# Side-chain swaps in a minibinder against Pedobacter thioredoxin

The target is thioredoxin from Pedobacter.

Target sequence: MLNTAAREKLFESPEMKAQYAIEYPGYAPDPEAVEKLKSLLQHIKVMIVLGTWCGDCRRQVPRLYKILDQAGFLAEQITLIFVDESKKAANGLTDHLNIDKVPTFIFTENEQEIGRITESPLVTLESDIIEILTK

Starting binder sequence: NEKERRIAKLQGKLAASADDIVQLIQLAEKRKAEGASEEDVQAVEIGHIAEIKEFADVLKRLIEVLNQ

Predicted starting complex, target first:
């Protein structure tokens, strides 16, 4: 039994729905970064661990979706996991992932974690992702 | 040093939260002008209140760090 959810579950939270309506249309990813990501992301899966109670999640998750949409990322490449304020998901889905802050974006290739972004990016989401994927 | 890094991080969160509060007010006004339902406007106002609470919490934490 998985505590994963479709993207539309974000909008069951009024707080996330409101912030998403601002962040998704308003965020303009760097177009050169998006072009690089189109090829770099082809074999990548992303796990998004979030709580809609957290302002960082409400800001960063819509921005990530904007980048992934523009890069042509497919829904089956994304796993979305909601956690409570103790940072636990149902059925222990995140127990082995060392989640101590949200949001956490985990990038995997060949079922192996190659990097993650926790809470907020160092520079921008799209540049941090490229850094992870090109190491 | 670590205290300066924490202050800068909290300042950034505060600035981002303030911008979000302003945009949520503007969104609520836009939805009302477009004839959106009271439920749709209320959802935006719930988001606005949540961001005001986050702003207050971040500000409180910043003041605590500065007084240390």
């Amino acid at each position: 039994m998985l505590n994963t959810a479709a993207r539309e579950k974000l909008f069951e939270s009024p707080e996330m729905k409101a912030q998403y309506a601002i962040e998704y249309p308003g965020y303009a990813p760097d177009p050169e970064a998006v072009e690089k990501l189109k090829s770099l992301l082809q074999h990548i899966k992303v796990m998004i661990v979030l709580g809609t109670w957290c302002g960082d999640c409400r800001r960063q998750v819509p921005r990530l979706y904007k980048i992934l949409d523009q890069a042509g990322f497919l829904a089956e490449q994304i796993t979305l996991i909601f956690v409570d304020e103790s940072k636990k998901a149902a059925n222990g889905l995140t127990d082995h992932l060392n989640i101590d802050k949200v949001p956490t974006f985990i990038f995997t290739e060949n079922e192996q974690e190659i990097g993650r972004i926790t809470e907020s990016p160092l520079v921008t989401l799209e540049s941090d992702i490229i850094e992870i994927l090109t190491k | 040093n670590e205290k300066e890094r924490r202050i800068a991080k909290l300042q950034g969160k505060l600035a981002a939260s303030a911008d979000d509060i302003v945009q949520l007010i503007q969104l609520a006004e836009k939805r009302k002008a477009e004839g959106a339902s009271e439920e749709d406007v209320q959802a935006v106002e719930i988001g606005h209140i949540a961001e005001i609470k986050e702003f207050a919490d971040v500000l409180k934490r910043l003041i605590e760090v500065l007084n240390q």

All structures and effects described here are computed predictions, and none has been tested experimentally.

## 1. D20Y and Q23I

Each design is compared with its parent, the best sequence so far, initially the starting binder. D20Y and Q23I replace polar residues on binder helix 1, whose contacts are unknown because the parent cannot be placed reliably on the target. As long as both swaps are included, the binder is expected to underperform the parent. Its placement stays uncertain, so no contact explains the loss.

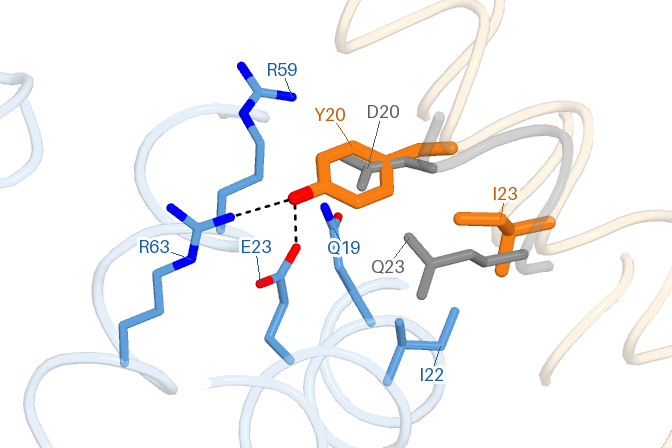
D20Y and Q23I near target Gln19, Ile22 and Glu23, with old side chains in gray, new ones in orange and target residues in blue. Here and below, any dashes link polar atoms that lie close in one sampled model; a bond that most other predictions lack is treated as absent in the text.

## 2. I46V

I46V shortens Ile46 on binder helix 2, which has no assignable partner in the parent. Our model suggests that the swap does not appreciably affect recognition of the target. The binding mode remains unresolved, and Ile46 is kept.

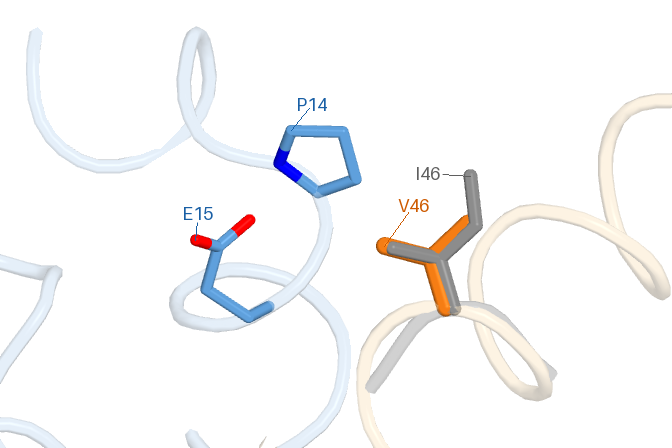
I46V with target Pro14 and Glu15.

## 3. A50T

A50T puts a branched, polar residue in place of Ala50 on binder helix 2, whose contacts are likewise unknown. With A50T in place, predicted binding is about the same as for the parent. Threonine does not settle the binder's placement and is not carried forward.

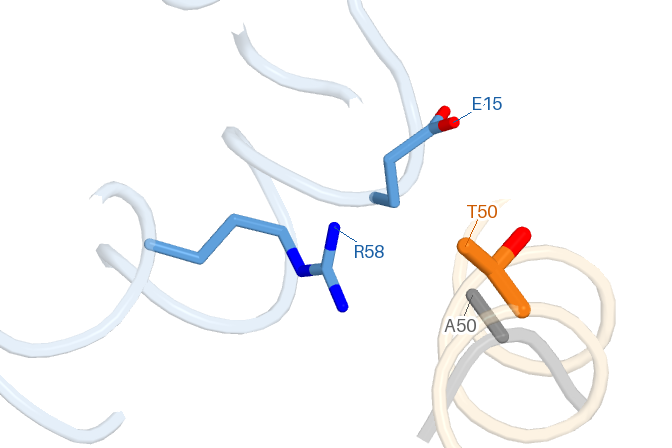
A50T with target Glu15 and Arg58.

## 4. A50G and E54R

A50G removes a methyl group and E54R reverses a charge, at helix 2 positions with no defined contacts in the parent. Together they make predicted binding weaker. No dependable complex emerges. Glycine may destabilize the helix, but its effect cannot be separated from that of arginine.

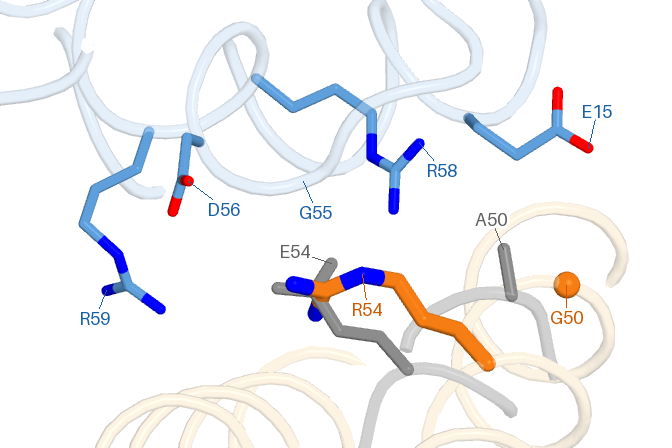
E54R and A50G with target Glu15, Gly55, Asp56, Arg58 and Arg59.

## 5. K9Y and L24N

On binder helix 1, K9Y trades a positive charge for an aromatic ring and L24N makes a hydrophobic position polar. Neither old residue has an established partner. In short, predicted binding is weaker than for the parent. Without a trustworthy structure, the cause remains open.

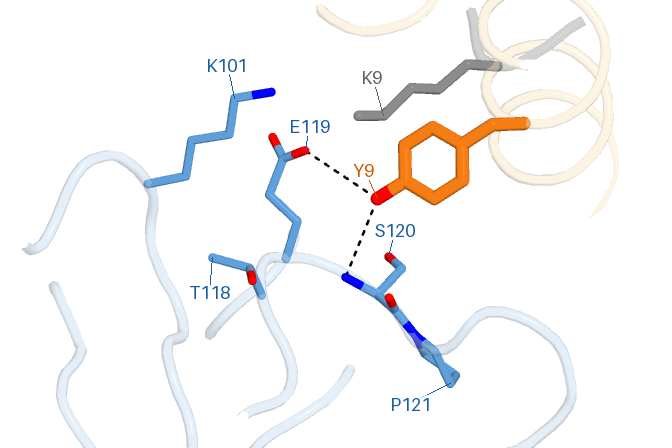
K9Y with target Lys101, Glu119 and Ser120.

## 6. D20K and E54D

D20K reverses the charge of binder Asp20, and E54D shortens binder Glu54 while keeping it acidic. What either old residue touches is undetermined. The expected effect on affinity is detrimental. This design also lacks a reliable placement, leaving no structural explanation, and the starting binder remains the parent.

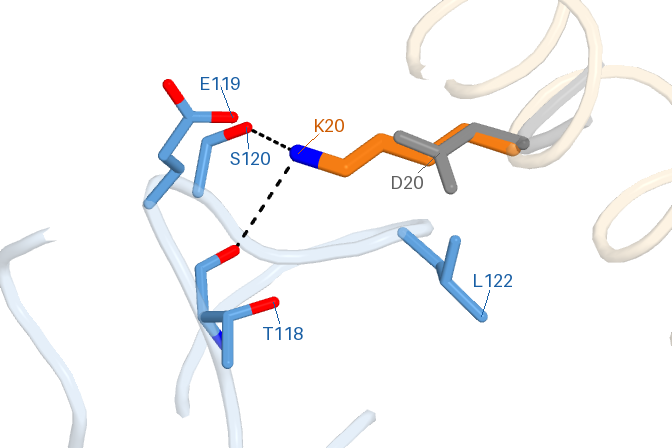
D20K near target Thr118, Glu119, Ser120 and Leu122, with the parent overlaid on the variant's pose.

## 7. D20M

D20M replaces the short, acidic Asp20 of helix 1, whose contacts are undefined, with a flexible hydrophobic side chain. As long as D20M is included, the binder is predicted to outbind the parent by a wide margin.

The complex is now well defined, with Met20 lying against Gln19, Ile22 and Glu23 on a target helix. Methionine probably covers Ile22 and the nonpolar stems of its neighbors, whereas aspartate would bring a negative charge close to Glu23. Removing that charge may not be enough, since the tyrosine and lysine designs fare worse, although each carries a second swap. The D20M design becomes the parent.

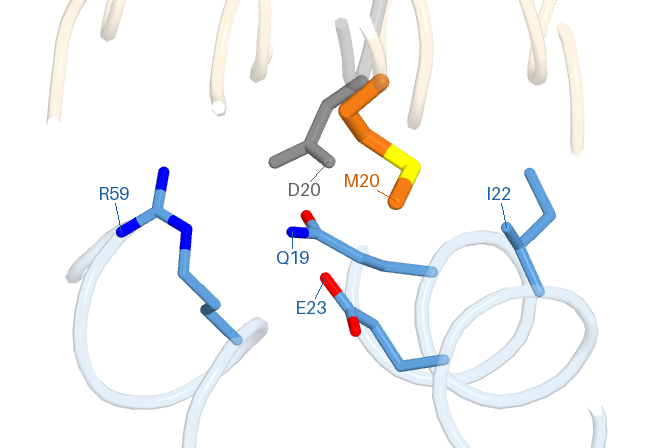
D20M with target Gln19, Ile22, Glu23 and Arg59.

## 8. K13Q and L24M

K13Q and L24M both alter helix 1. In the parent, Lys13 forms salt bridges with target Asp56 and Glu119, and Leu24 rests on target Ala18 and Ile22. Our model suggests that the pair severely hinders recognition of the target.

Gln13 only grazes Asp56. Met24 keeps the leucine's partners and adds target Gln19, while binder Ile46 and Ala50 gain contact with target Glu15. The lost salt bridges plausibly outweigh this extra packing, though neither swap is tested alone.

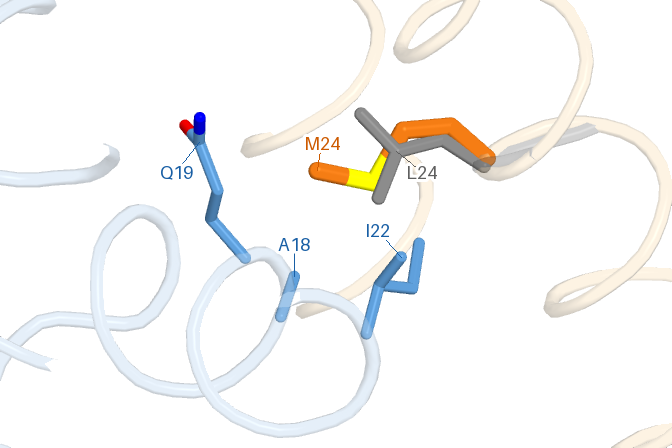
L24M with target Ala18, Gln19 and Ile22.

## 9. V44W and E51A

On helix 2, V44W enlarges a valine that just reaches target Ala18, and E51A removes a glutamate that forms salt bridges with target Arg58 and Arg59. With both in place, modelled binding is far weaker than for the parent.

The binder no longer has a well-defined position. Alanine cannot pair with the arginines, and tryptophan may be too large for the space beside Ala18, so either swap or both could be responsible.

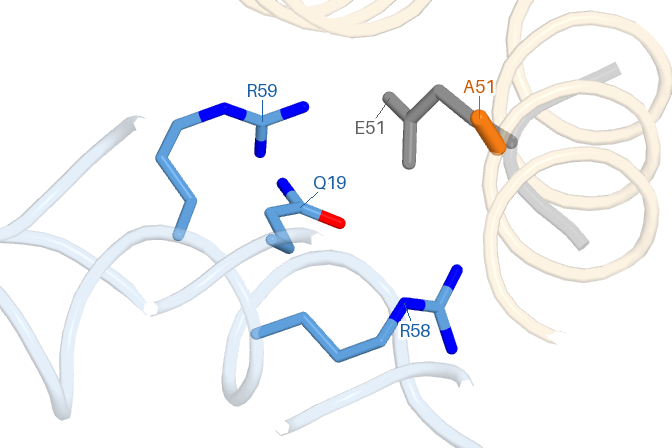
E51A overlaid on the parent's pose, with target Gln19, Arg58 and Arg59.

## 10. M20Q

M20Q substitutes a polar side chain of similar length for binder Met20, which covers target Gln19, Ile22 and Glu23. The swap makes predicted binding much weaker.

The complex becomes too uncertain to assign new contacts. Because glutamine is uncharged and has roughly the reach of methionine, this single swap suggests that the site needs hydrophobic character as well as length. Met20 is retained.

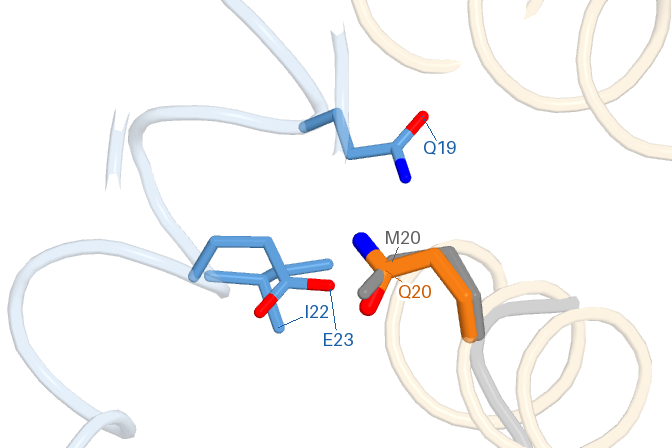
M20Q overlaid on the parent's pose, with target Gln19, Ile22 and Glu23.

## 11. R6E and V44A

R6E reverses the charge of Arg6 on helix 1, which has no persistent contact with the target. V44A trims Val44 on helix 2, which brushes target Ala18. In brief, better binding is predicted for this pair.

Glu6 also lacks a steady partner and Ala44 still only skims Ala18, but the backbone of binder Ala50 gains a hydrogen bond to target Arg58. A smaller residue 44 may let helix 2 seat more favorably, or Glu6 may suit the positively charged stretch of helix 1 around it. Their contributions are not separated, and both swaps pass into the new parent.

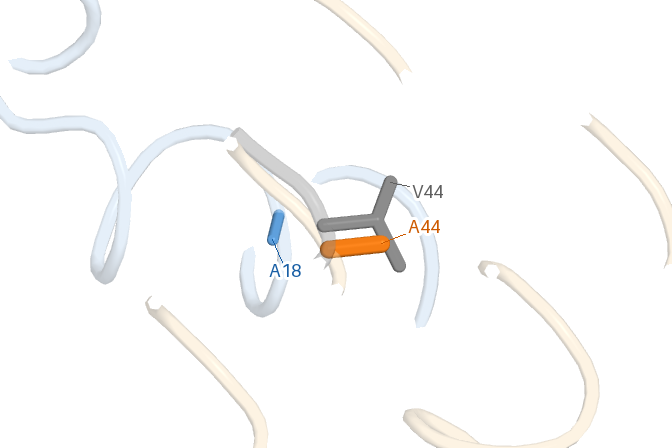
V44A with target Ala18.

## 12. A43W and E54S

A43W and E54S both change helix 2. Binder Ala43 sits against target Pro14, while binder Glu54 lies on target Gly55, close to the like charge of Asp56. The computed effect on affinity is strongly detrimental.

No reliable binding mode remains. Serine should relieve the repulsion from Asp56, which makes crowding of Pro14 by tryptophan a plausible cause, although lost packing at position 54 could also contribute.

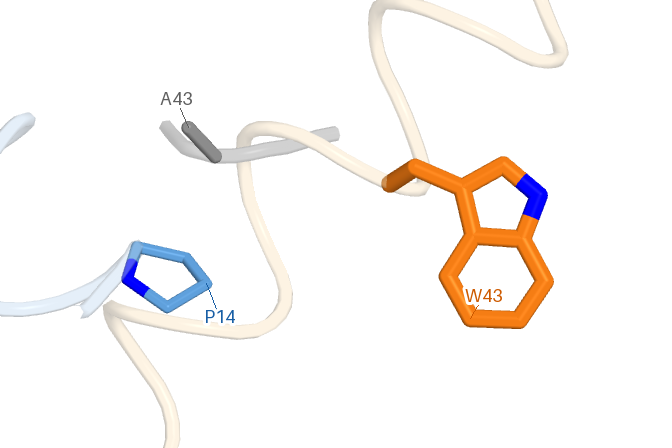
A43W overlaid on the parent's pose, with target Pro14.

## 13. R31Y and E54Y

R31Y and E54Y place a tyrosine on each binder helix. Arg31 makes only marginal contact with target Ala21, and Glu54 meets target Gly55 with its carboxylate near that of Asp56. As long as both swaps are included, the binder is expected to outbind the parent.

Tyr31 remains marginal at Ala21. Tyr54 packs against Gly55 and Asp56 and forms a hydrogen bond to Asp56, and binder Leu27 gains contact with target Ala18. Exchanging a repulsive charge for a hydrogen-bond donor is the likeliest explanation, though the pair does not isolate it. Both tyrosines are carried forward.

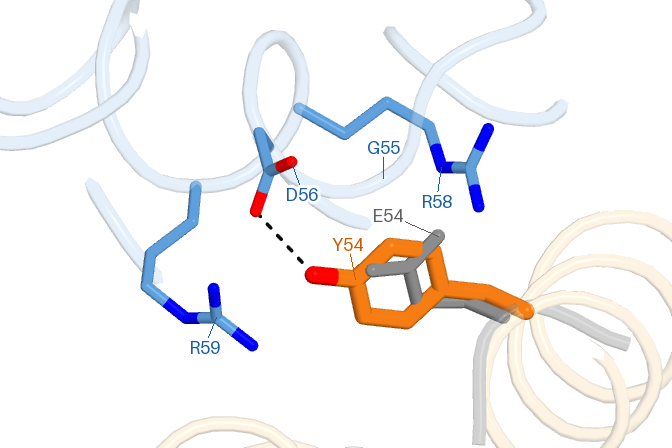
E54Y with target Gly55, Asp56, Arg58 and Arg59.

## 14. Y31F and Y54E

Y31F removes the hydroxyl from binder Tyr31, which grazes target Ala21. Y54E restores glutamate in place of the tyrosine that covers target Gly55 and Asp56 and hydrogen-bonds to the latter. Our model suggests that these swaps hinder recognition of the target.

Phe31 has no lasting contact. Glu54 still meets Gly55, but loses the hydrogen bond and again sits near the negative Asp56. This supports the view that an acid is unfavorable at position 54, without excluding a part for position 31.

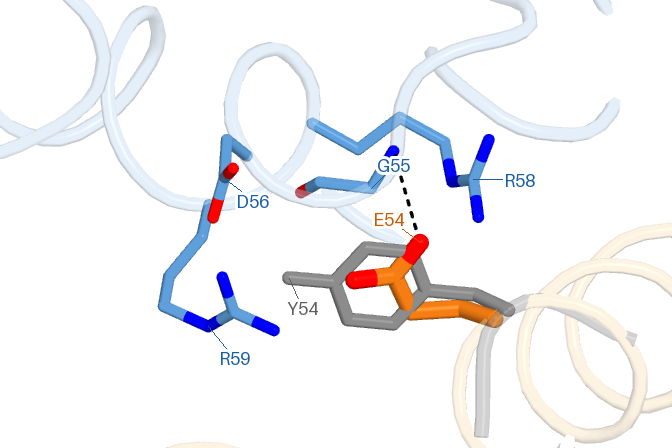
Y54E with target Gly55, Asp56, Arg58 and Arg59.

## 15. L27E

L27E introduces a charge on helix 1 where Leu27 nestles against target Ala18 and Ile22. With L27E in place, predicted binding is weaker than for the parent.

Glu27 makes only glancing contact with target Ala21 and Ile22. These nonpolar side chains offer a carboxylate nothing in return for shedding water, so the decline probably reflects lost hydrophobic packing. Leu27 stays.

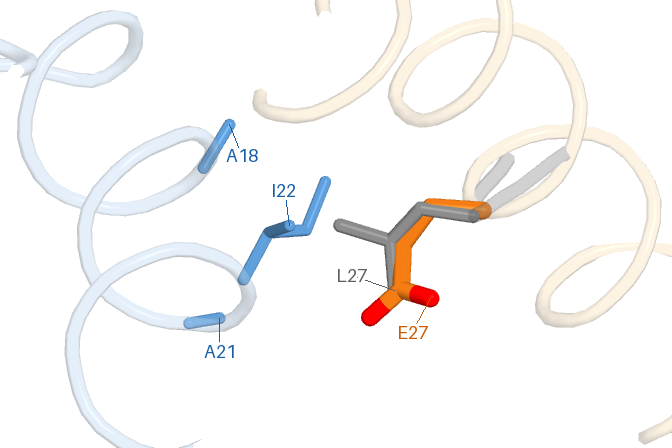
L27E with target Ala18, Ala21 and Ile22.

## 16. K9Q and Y54N

K9Q neutralizes binder Lys9, which forms a salt bridge with target Glu119 but also lies near the like charge of target Lys101. Y54N replaces the tyrosine on target Gly55 and Asp56 with a small amide. The swaps make computed binding essentially no different.

Gln9 lightly touches target Ser120, and Asn54 keeps only the Gly55 contact. At position 9, losing both an attraction and a repulsion may balance out. At position 54, avoiding a negative charge may matter more than the ring or its hydrogen bond, unless the two swaps offset each other. The parent is unchanged.

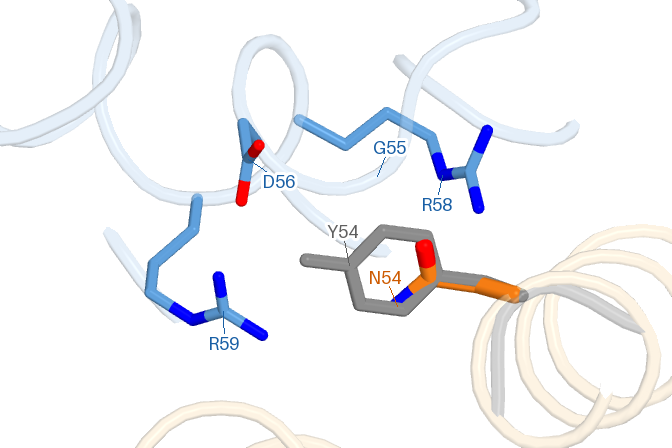
Y54N with target Gly55, Asp56, Arg58 and Arg59.

## 17. Q23F and E51Q

Q23F puts an aromatic ring where binder Gln23 leans on target Ile22. E51Q neutralizes binder Glu51, which in this parent forms a salt bridge with target Arg58. In short, much worse binding is predicted.

The binder can no longer be placed with confidence. Both designs that remove the charge of Glu51 fare very poorly, which points to the salt bridge. Each also adds a bulky aromatic residue, however, so crowding remains an alternative.

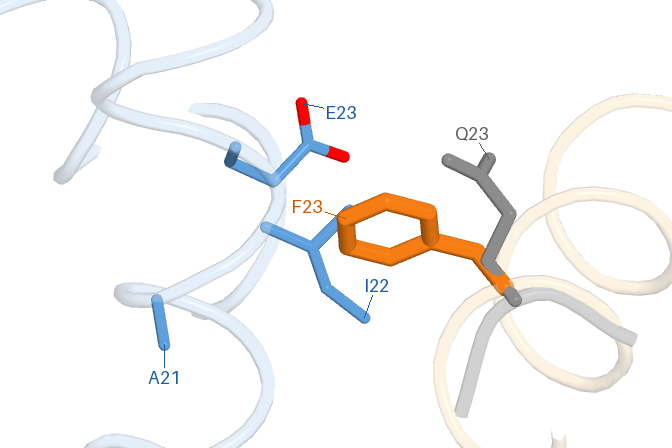
Q23F overlaid on the parent's pose, with target Ala21, Ile22 and Glu23.

## 18. A43D and K60R

On helix 2, A43D adds an acid where Ala43 meets target Pro14, and K60R replaces a lysine that has no regular target partner. No appreciable effect on affinity is expected.

Asp43 keeps the Pro14 contact and forms a salt bridge with target Lys17, binder Ala50 gains contact with target Glu15, and Arg60 remains unengaged. The new bridge may only repay the cost of partly desolvating its charges. Neither swap is kept.

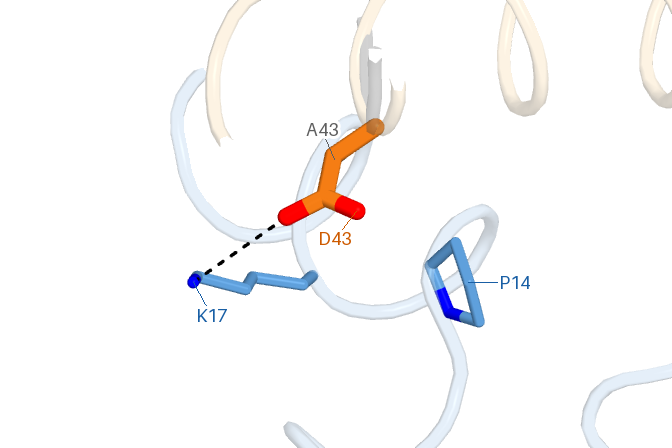
A43D with target Pro14 and Lys17.

## 19. L27V and A43K

L27V shortens the binder leucine that rests on target Ala18 and Ile22, and A43K puts a long, positive side chain in place of the alanine against target Pro14. As long as both are included, the binder is predicted to underperform the parent.

Val27 scarcely reaches Ile22, and Lys43 only brushes Pro14. Binder Asp40 loses its salt bridge with target Lys17, although binder Ile46 and Ala50 gain contact with target Glu15. Valine is probably too short for its patch, and Lys43 may repel Lys17, but their shares of the loss are unknown.

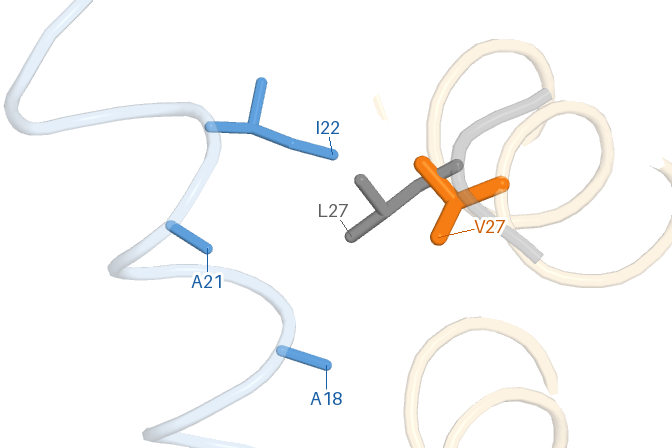
L27V with target Ala18, Ala21 and Ile22.

## The best design and what the target favors

Design 13 ranks best overall and is predicted to bind far better than the starting binder. It carries R6E, D20M, R31Y, V44A and E54Y.

Final binder sequence: NEKEREIAKLQGKLAASADMIVQLIQLAEKYKAEGASEEDVQAAEIGHIAEIKYFADVLKRLIEVLNQ

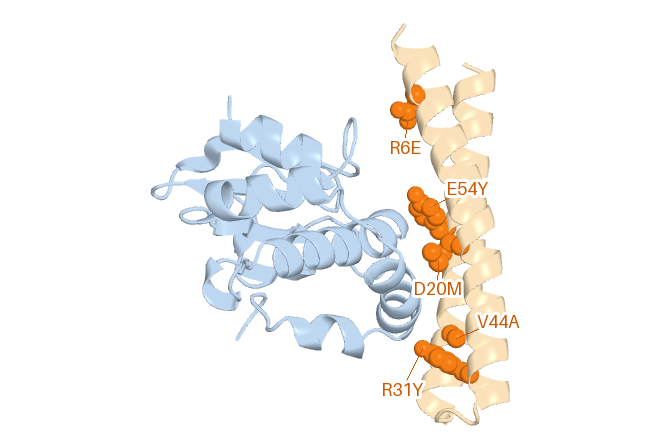
The whole final complex, with the target in pale blue, the binder in pale orange and side chains that differ from the start as orange spheres.

The predictions favor a hydrophobic face on binder helix 1 against the target helix that bears Ala18 and Ile22. Methionine at position 20 has the clearest support, followed by leucine at 27, with Gln23 and Leu24 completing the patch. Aspartate or glutamine at 20 and glutamate at 27 each weaken predicted binding.

Around this patch, the predictions favor complementary charges. Binder Lys13 pairs with target Asp56 and Glu119, binder Glu51 with target Arg58, and binder Glu39 and Asp40 with target Lys17. Lys13 and Glu51 appear worth preserving, although the evidence comes from paired swaps, while binder Lys9 seems more tolerant. Binder position 54 appears to suit a neutral residue such as tyrosine or asparagine, and alanine serves well at 43 and 44, near the contact between binder Ile46 and target Pro14.

The predictions argue against an acid at position 54 beside target Asp56 and, less certainly, against tryptophan at 43 or 44, lysine at 43, phenylalanine at 23 and a shorter side chain at 27. Added contacts alone do not ensure a gain: extra packing on target Glu15 and a further salt bridge to target Lys17 occur only in designs predicted to bind no better than their parents.